Designing a minibinder for a DUF2442 protein

The target is a DUF2442 domain-containing protein from a Betaproteobacteria bacterium. Its binding site combines a largely helical N-terminal stretch with the loops, strands and helices of the domain's body, offering both nonpolar and charged surfaces.

Target sequence: MSEQNEIKLTEEMLAKAAAAGEKELERPRAIAVRYNAERVRLVIALVSGAMLDIPLPMTERLANASERERSVMALAPFGLGTHWPLIDEDLYVPRLVERYTASVIGLAAS

The starting binder, 75 residues long: GIKVKELDAEVRPAKEEPNSVLVIVKEEVTDEPLVVVSYDKKTGELFPAFAYPIGKNRWRAPAPEGDYHKVFYVL

Folding the sequences together gives this model.
Amino acid sequence: MSEQNEIKLTEEMLAKAAAAGEKELERPRAIAVRYNAERVRLVIALVSGAMLDIPLPMTERLANASERERSVMALAPFGLGTHWPLIDEDLYVPRLVERYTASVIGLAAS
Amino acid sequence: GIKVKELDAEVRPAKEEPNSVLVIVKEEVTDEPLVVVSYDKKTGELFPAFAYPIGKNRWRAPAPEGDYHKVFYVL
């Protein structure tokens, strides 16, 4: 029990948090997402200008979802997450991009 | 000085990415960045980071290995 029960947020800590936040926003993030039901694919437009067209990631919730549930989706404000409100599922965009690019060049997804 | 409100939140490791946590806030808050302060169990130091919204009531933040986190809304 070495941790203090009282943590006070200082200006120095806030500045460190802001610096880390800037690095997070440099990661691949989306400006738009949509679901292509005909091909069962997720289409992601990135801030960089790149466009990804990937297989819909088959998490347990997405795999068991109806086409309607998959089609109702939203992008989080900073483009770091995409969310399916009807099934309460979310995916982290930087990680989706990393896994997709590894898959495209034949490396094992980590 | 800085005015903050500590939030009642569940913090979990993000399974698909090391050194990252998922923050689930149990009350309604706006989709603004939050501040997560983590205790790094390897160094004994506090690690503050912004948490960004990724879905309904869910935020993501970098965090070192450890199981102690505090989540703040900056007023």
């Amino acid at each position: 029990m070495s941790e203090q029960n009282e943590i006070k947020l200082t200006e120095e800590m806030l500045a460190k948090a802001a610096a880390a936040g800037e690095k997070e926003l440099e990661r691949p993030r989306a400006i738009a997402v949509r679901y292509n039901a005909e091909r069962v694919r997720l289409v992601i437009a990135l801030v960089s200008g790149a466009m990804l067209d990937i297989p819909l990631p088959m998490t347990e919730r997405l795999a068991n979802a109806s086409e309607r549930e998959r089609s109702v989706m939203a992008l989080a404000p900073f483009g770091l997450g995409t969310h399916w409100p009807l099934i309460d599922e979310d995916l982290y965009v930087p990680r989706l991009v990393e896994r997709y690019t590894a898959s495209v060049i034949g490396l094992a997804a980590s | 000085g800085i005015k903050v409100k500590e939030l009642d939140a569940e913090v979990r490791p993000a399974k698909e990415e090391p050194n990252s946590v998922l923050v689930i806030v149990k009350e309604e808050v706006t989709d603004e960045p939050l501040v997560v302060v983590s205790y790094d169990k390897k160094t004994g130091e506090l690690f503050p980071a912004f948490a960004y919204p990724i879905g309904k009531n869910r935020w993501r933040a970098p965090a070192p290995e450890g199981d102690y986190h505090k989540v703040f809304y900056v007023l």

All structures and binding effects here are computed, and none has been tested by experiment. Each trial edits the current lead, the best binder so far, which at first is the starting design.

Binder P33 touches target F78, P48 rests on target M13 and A17, and K70 lies against target I7. What does P33A/P48A/K70G do? The variant is expected to be a much weaker binder. A48 keeps only M13, and the other two positions lose steady contact. Lost packing is the likely cause, though no single edit can be blamed.

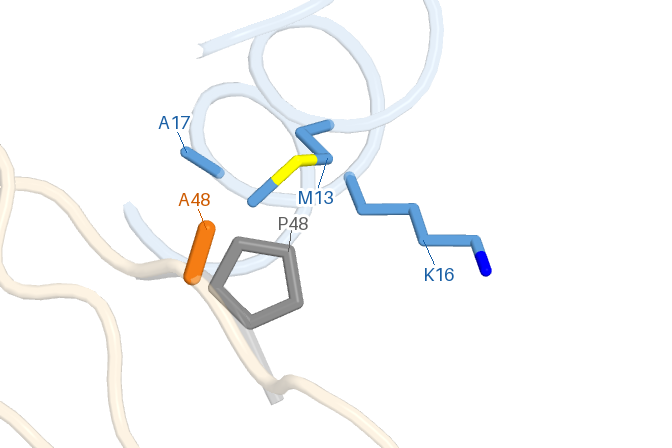
P48A beside target M13, K16 and A17, with the old side chain gray, the new one orange and target residues blue. Only one of the repeated predictions is pictured each time, with dashes for its possible hydrogen bonds; only those that persist from model to model count as bonds in the text.

What about I2L, in a binder loop that meets target T10, E11 and L14? Predicted binding is about the same, so I2 stays. Leucine keeps those partners and adds target L9, while contacts elsewhere slip. Either nonpolar shape seems to fit.

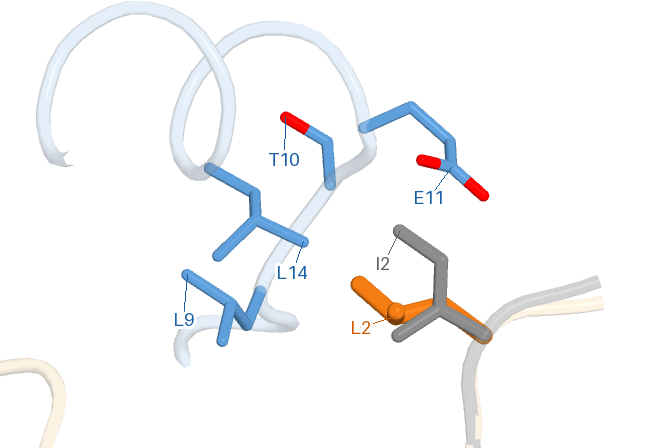
I2L with target L9, T10, E11 and L14.

How does I2Y/E16D/P48M fare, changing I2 and P48 along with binder E16, which only grazes target R95? It is predicted to destabilize the complex greatly. The binder cannot be placed reliably, so there are no contacts to interpret. Crowding by the larger side chains is one possibility.

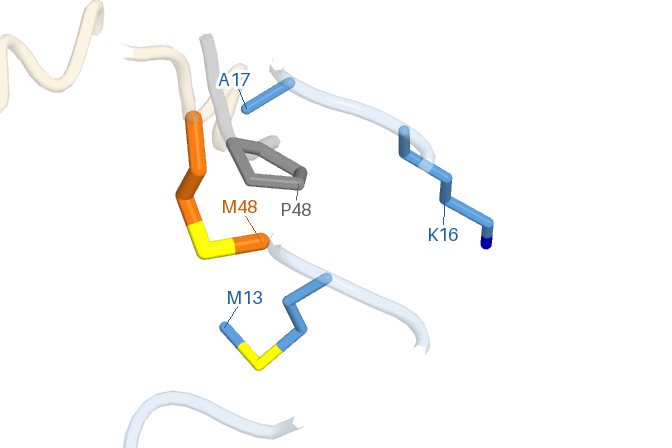
P48M laid onto the earlier design's pose, with target M13, K16 and A17.

What if E16D is made alone, shortening that loop residue near target R95? The edit is computed to be favorable and enters the current lead. D16 lies against R95 and hydrogen-bonds to it through the backbone, suggesting a closer fit. The previous loss therefore probably involves I2Y, P48M or both.

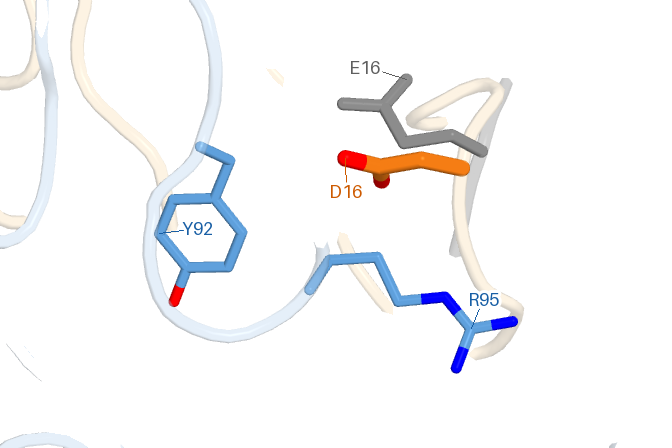
E16D with target Y92 and R95.

Binder Y52, on strand 5, touches target G21, E24, L25, F78 and L80 and hydrogen-bonds to the G21 backbone. What follows from Y52F? Modeled binding hardly changes, and tyrosine stays. Phenylalanine loses the hydrogen bond but keeps the packing, so the hydroxyl appears dispensable.

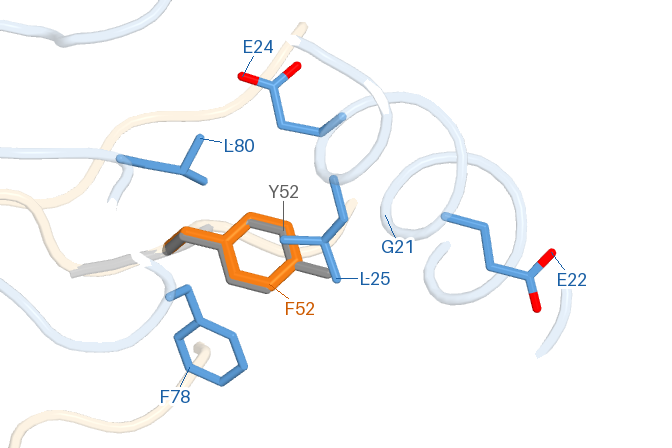
Y52F with target G21, E22, E24, L25, F78 and L80.

Its neighbor P53 sits against target P77 and F78. How does P53E compare? It is expected to give a weaker binder. Glutamate holds P77 but loses F78, probably because a flexible, charged chain suits this nonpolar patch less than proline's compact ring.

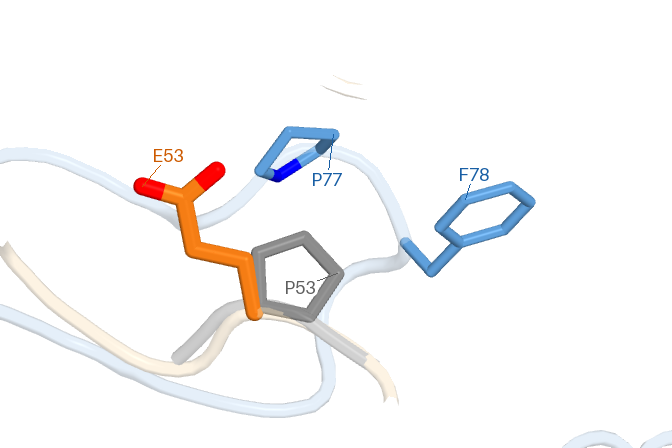
P53E with target P77 and F78.

Does F47L matter, at a strand 5 position with no lasting target contact? It is computed to be roughly neutral and is not kept. Leucine makes no steady contact either, which may explain the tolerance.

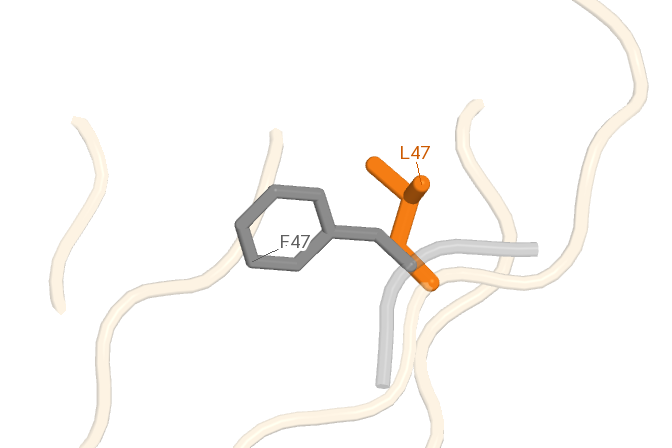
F47L, with no target residue close enough to draw.

Binder R60, on strand 6, leans on target Y92. What does R60W bring? It is predicted to destabilize the complex strongly. Tryptophan touches target Y92 and E24, but binder D16, I54 and P62 lose their packing on target R95, Y92 and E24, respectively. The bulky ring may displace its neighbors.

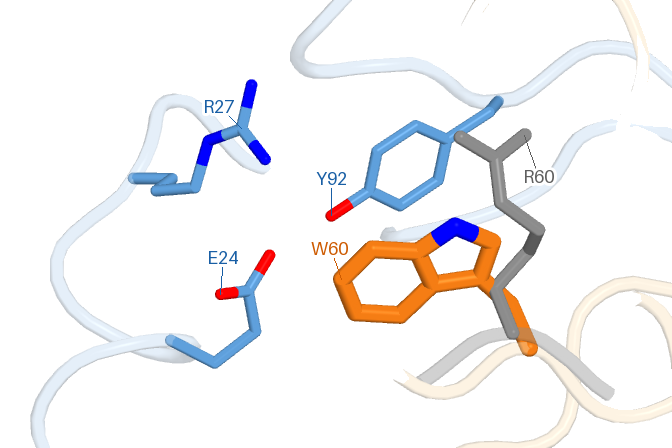
R60W with target E24, R27 and Y92.

What comes of A63L, in a binder loop without steady target contact? The variant is expected to be a stronger binder and becomes the current lead. L63 also lacks a steady partner. Elsewhere, binder L46 meets target M13, while binder E17 nears the like-charged target E24 and binder Y52 leaves it. These shifts do not clearly explain the gain.

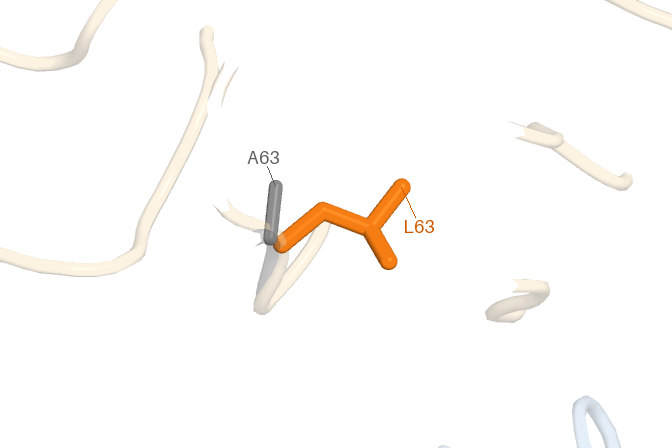
A63L, with no target residue close enough to draw.

Binder W59, on strand 6, has no regular partner on the target. What is the effect of W59Y? Predicted binding stays about level, and W59 is retained. Tyrosine gains no partner, and the contact lost between binder F50 and target L14 apparently costs little.

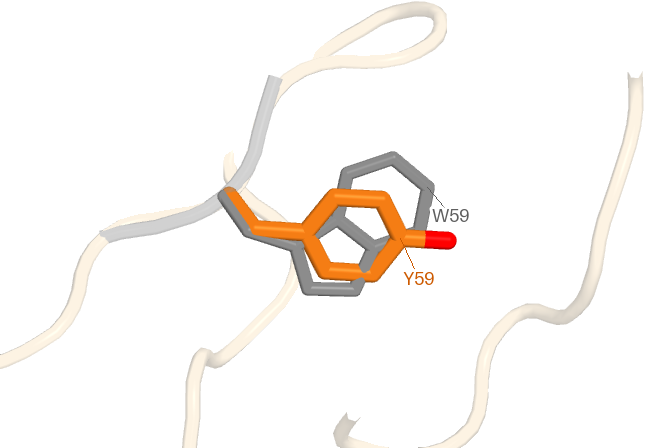
W59Y, with no target residue near enough to show.

Binder Y52 now touches target G21, L25, F78 and L80. How does Y52M fare? It is computed to be highly unfavorable. Methionine keeps only F78 and L80, and binder F50 loses target L14 and G21. Since phenylalanine is tolerated, the aromatic ring is probably what bridges the target's helix and loop.

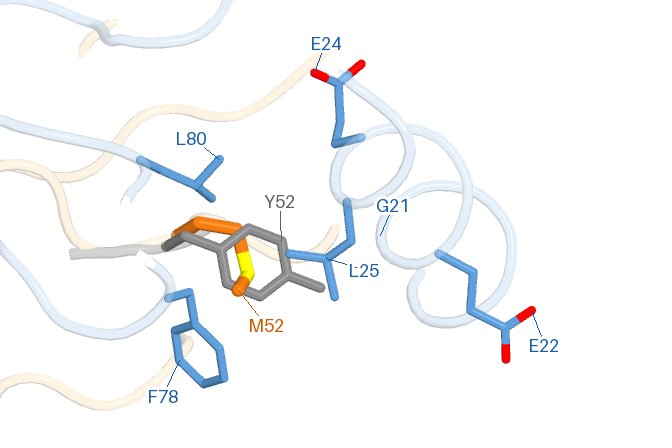
Y52M with target G21, E22, E24, L25, F78 and L80.

With binder D16 resting on target R95, what does the reversal D16E do? It is predicted to destabilize the complex. Glutamate keeps the backbone hydrogen bond and adds a salt bridge to target R99, yet stops packing against R95. Both trials of this swap alone suggest that the snug fit on R95 matters more.

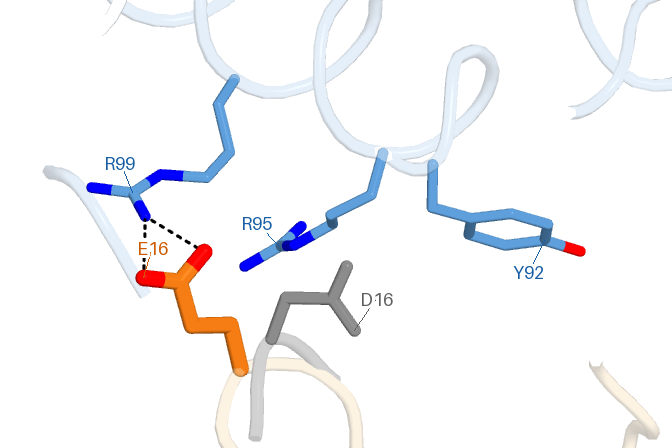
D16E with target Y92, R95 and R99.

Binder loop residue E17 forms a salt bridge with target R27, touches R95 and sits near the target's acidic E24 and E98. What happens with E17R? The result is expected to be a weaker binder. Arginine pairs with E98 and touches target Y92, but lies against the positive R27, and binder D16 loses its hydrogen bond. Those costs seem to outweigh the new pairing.

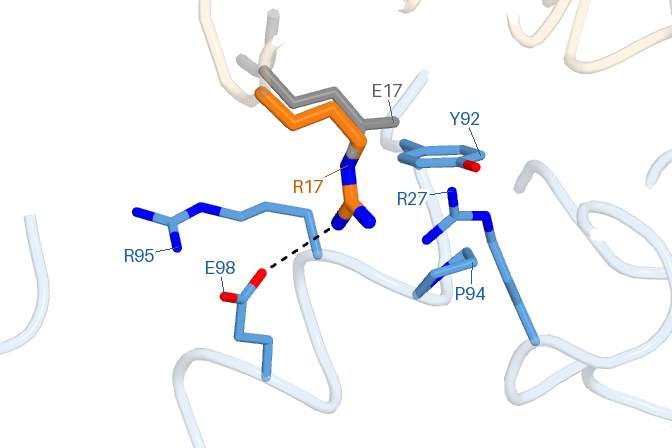
E17R with target R27, Y92, P94, R95 and E98.

Binder K15 has no steady partner, K56 brushes target H83 and D88, and F72, on strand 7, touches target L9. What does K15R/K56M/F72W do? It is predicted to stabilize the complex, and all three edits join the current lead. R15 remains without a partner, M56 settles on target H83 and P85, and W72 spans target I7, K8, L9 and M13, though some neighboring contacts disappear. Broader nonpolar packing plausibly helps, but no edit is tested separately.

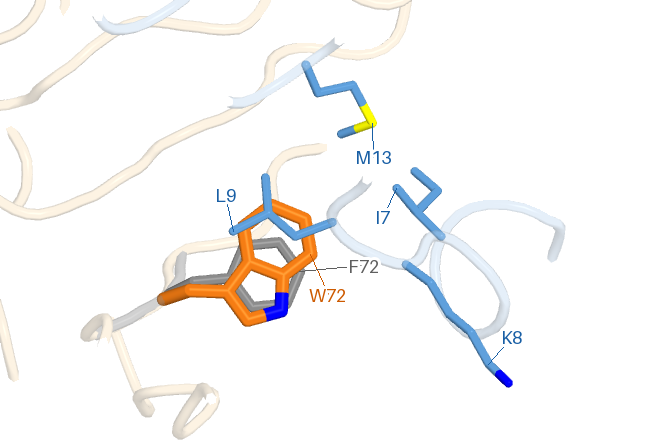
F72W with target I7, K8, L9 and M13.

How about D31N, where a binder loop meets target P77? It is computed to make little difference and is left out. Asparagine touches P77 too, so the charge seems unimportant.

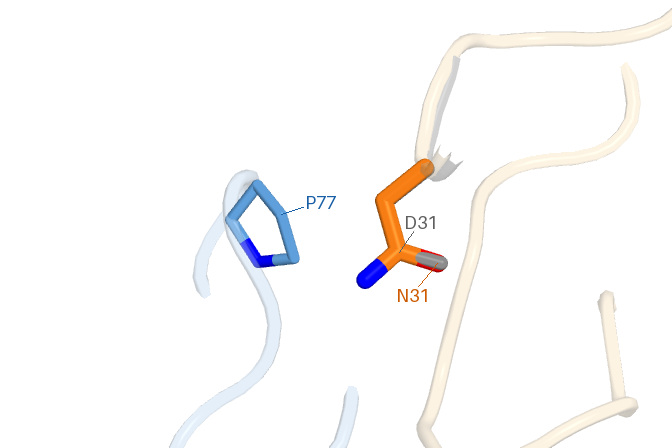
D31N with target P77.

Binder P48 now touches target M13 and K16, A49 skims target A17 and A20, and V74 just reaches target L9. What follows from P48V/A49F/V74S? The variant is expected to be a far weaker binder, and no dependable bound arrangement emerges. Phenylalanine might crowd the target helix, or the other edits might disturb the binder's strands, but their effects cannot be separated.

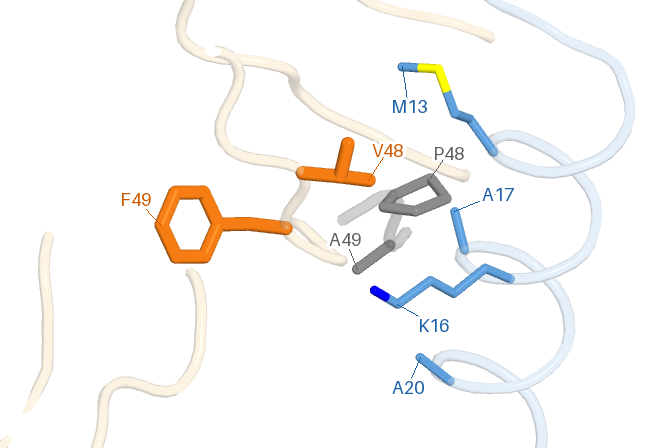
P48V and A49F with target M13, K16, A17 and A20.

Binder V37, on strand 4, contacts target M13. How does V37W compare? It is computed to be unfavorable. Tryptophan switches to target I7, and despite some new packing elsewhere, binder F50 loses its backbone hydrogen bond with target A17. The larger side chain may nudge the helix out of place.

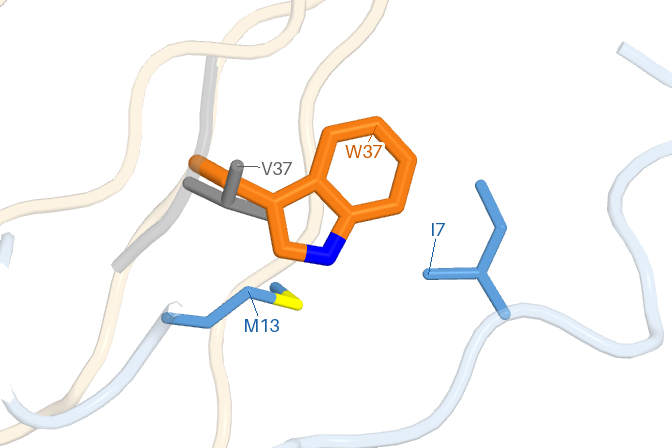
V37W with target I7 and M13.

The best design overall carries K15R/E16D/K56M/A63L/F72W and is expected to be a much stronger binder than the start.

Its sequence: GIKVKELDAEVRPARDEPNSVLVIVKEEVTDEPLVVVSYDKKTGELFPAFAYPIGMNRWRAPLPEGDYHKVWYVL

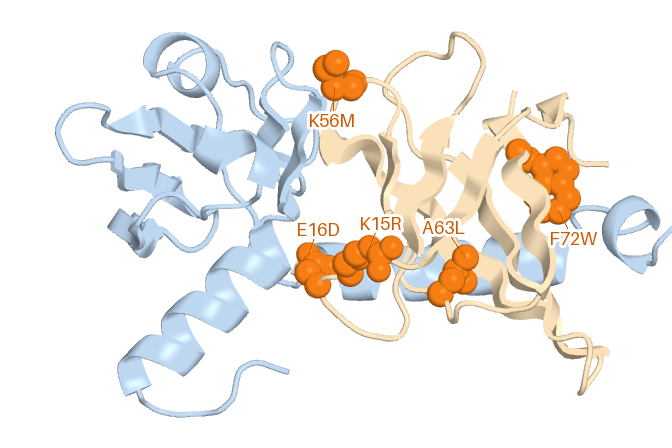
The final complex, with the target pale blue, the binder pale orange and side chains that differ from the start as orange spheres.

The predictions favor a broad nonpolar face against the target's N-terminal stretch, with isoleucine or leucine at binder position 2, compact V37, and P48 and F50 along the helix. Binder position 52 wants an aromatic ring, and proline suits position 53 beside target P77 and F78. Binder M56 and W72 are favored as a set with R15, and L63 helps for unclear reasons.

On the polar side, the predictions favor binder D16 against target R95, E17 opposite target R27, and R60 on target Y92. Binder R58 pairs with target D88 and D90 but is never varied. The changes to avoid are tryptophan at binder position 37 or 60, methionine at 52, glutamate at 53 and arginine at 17. Every combination that replaces P48 is also predicted to bind far more weakly, although that proline is never changed alone.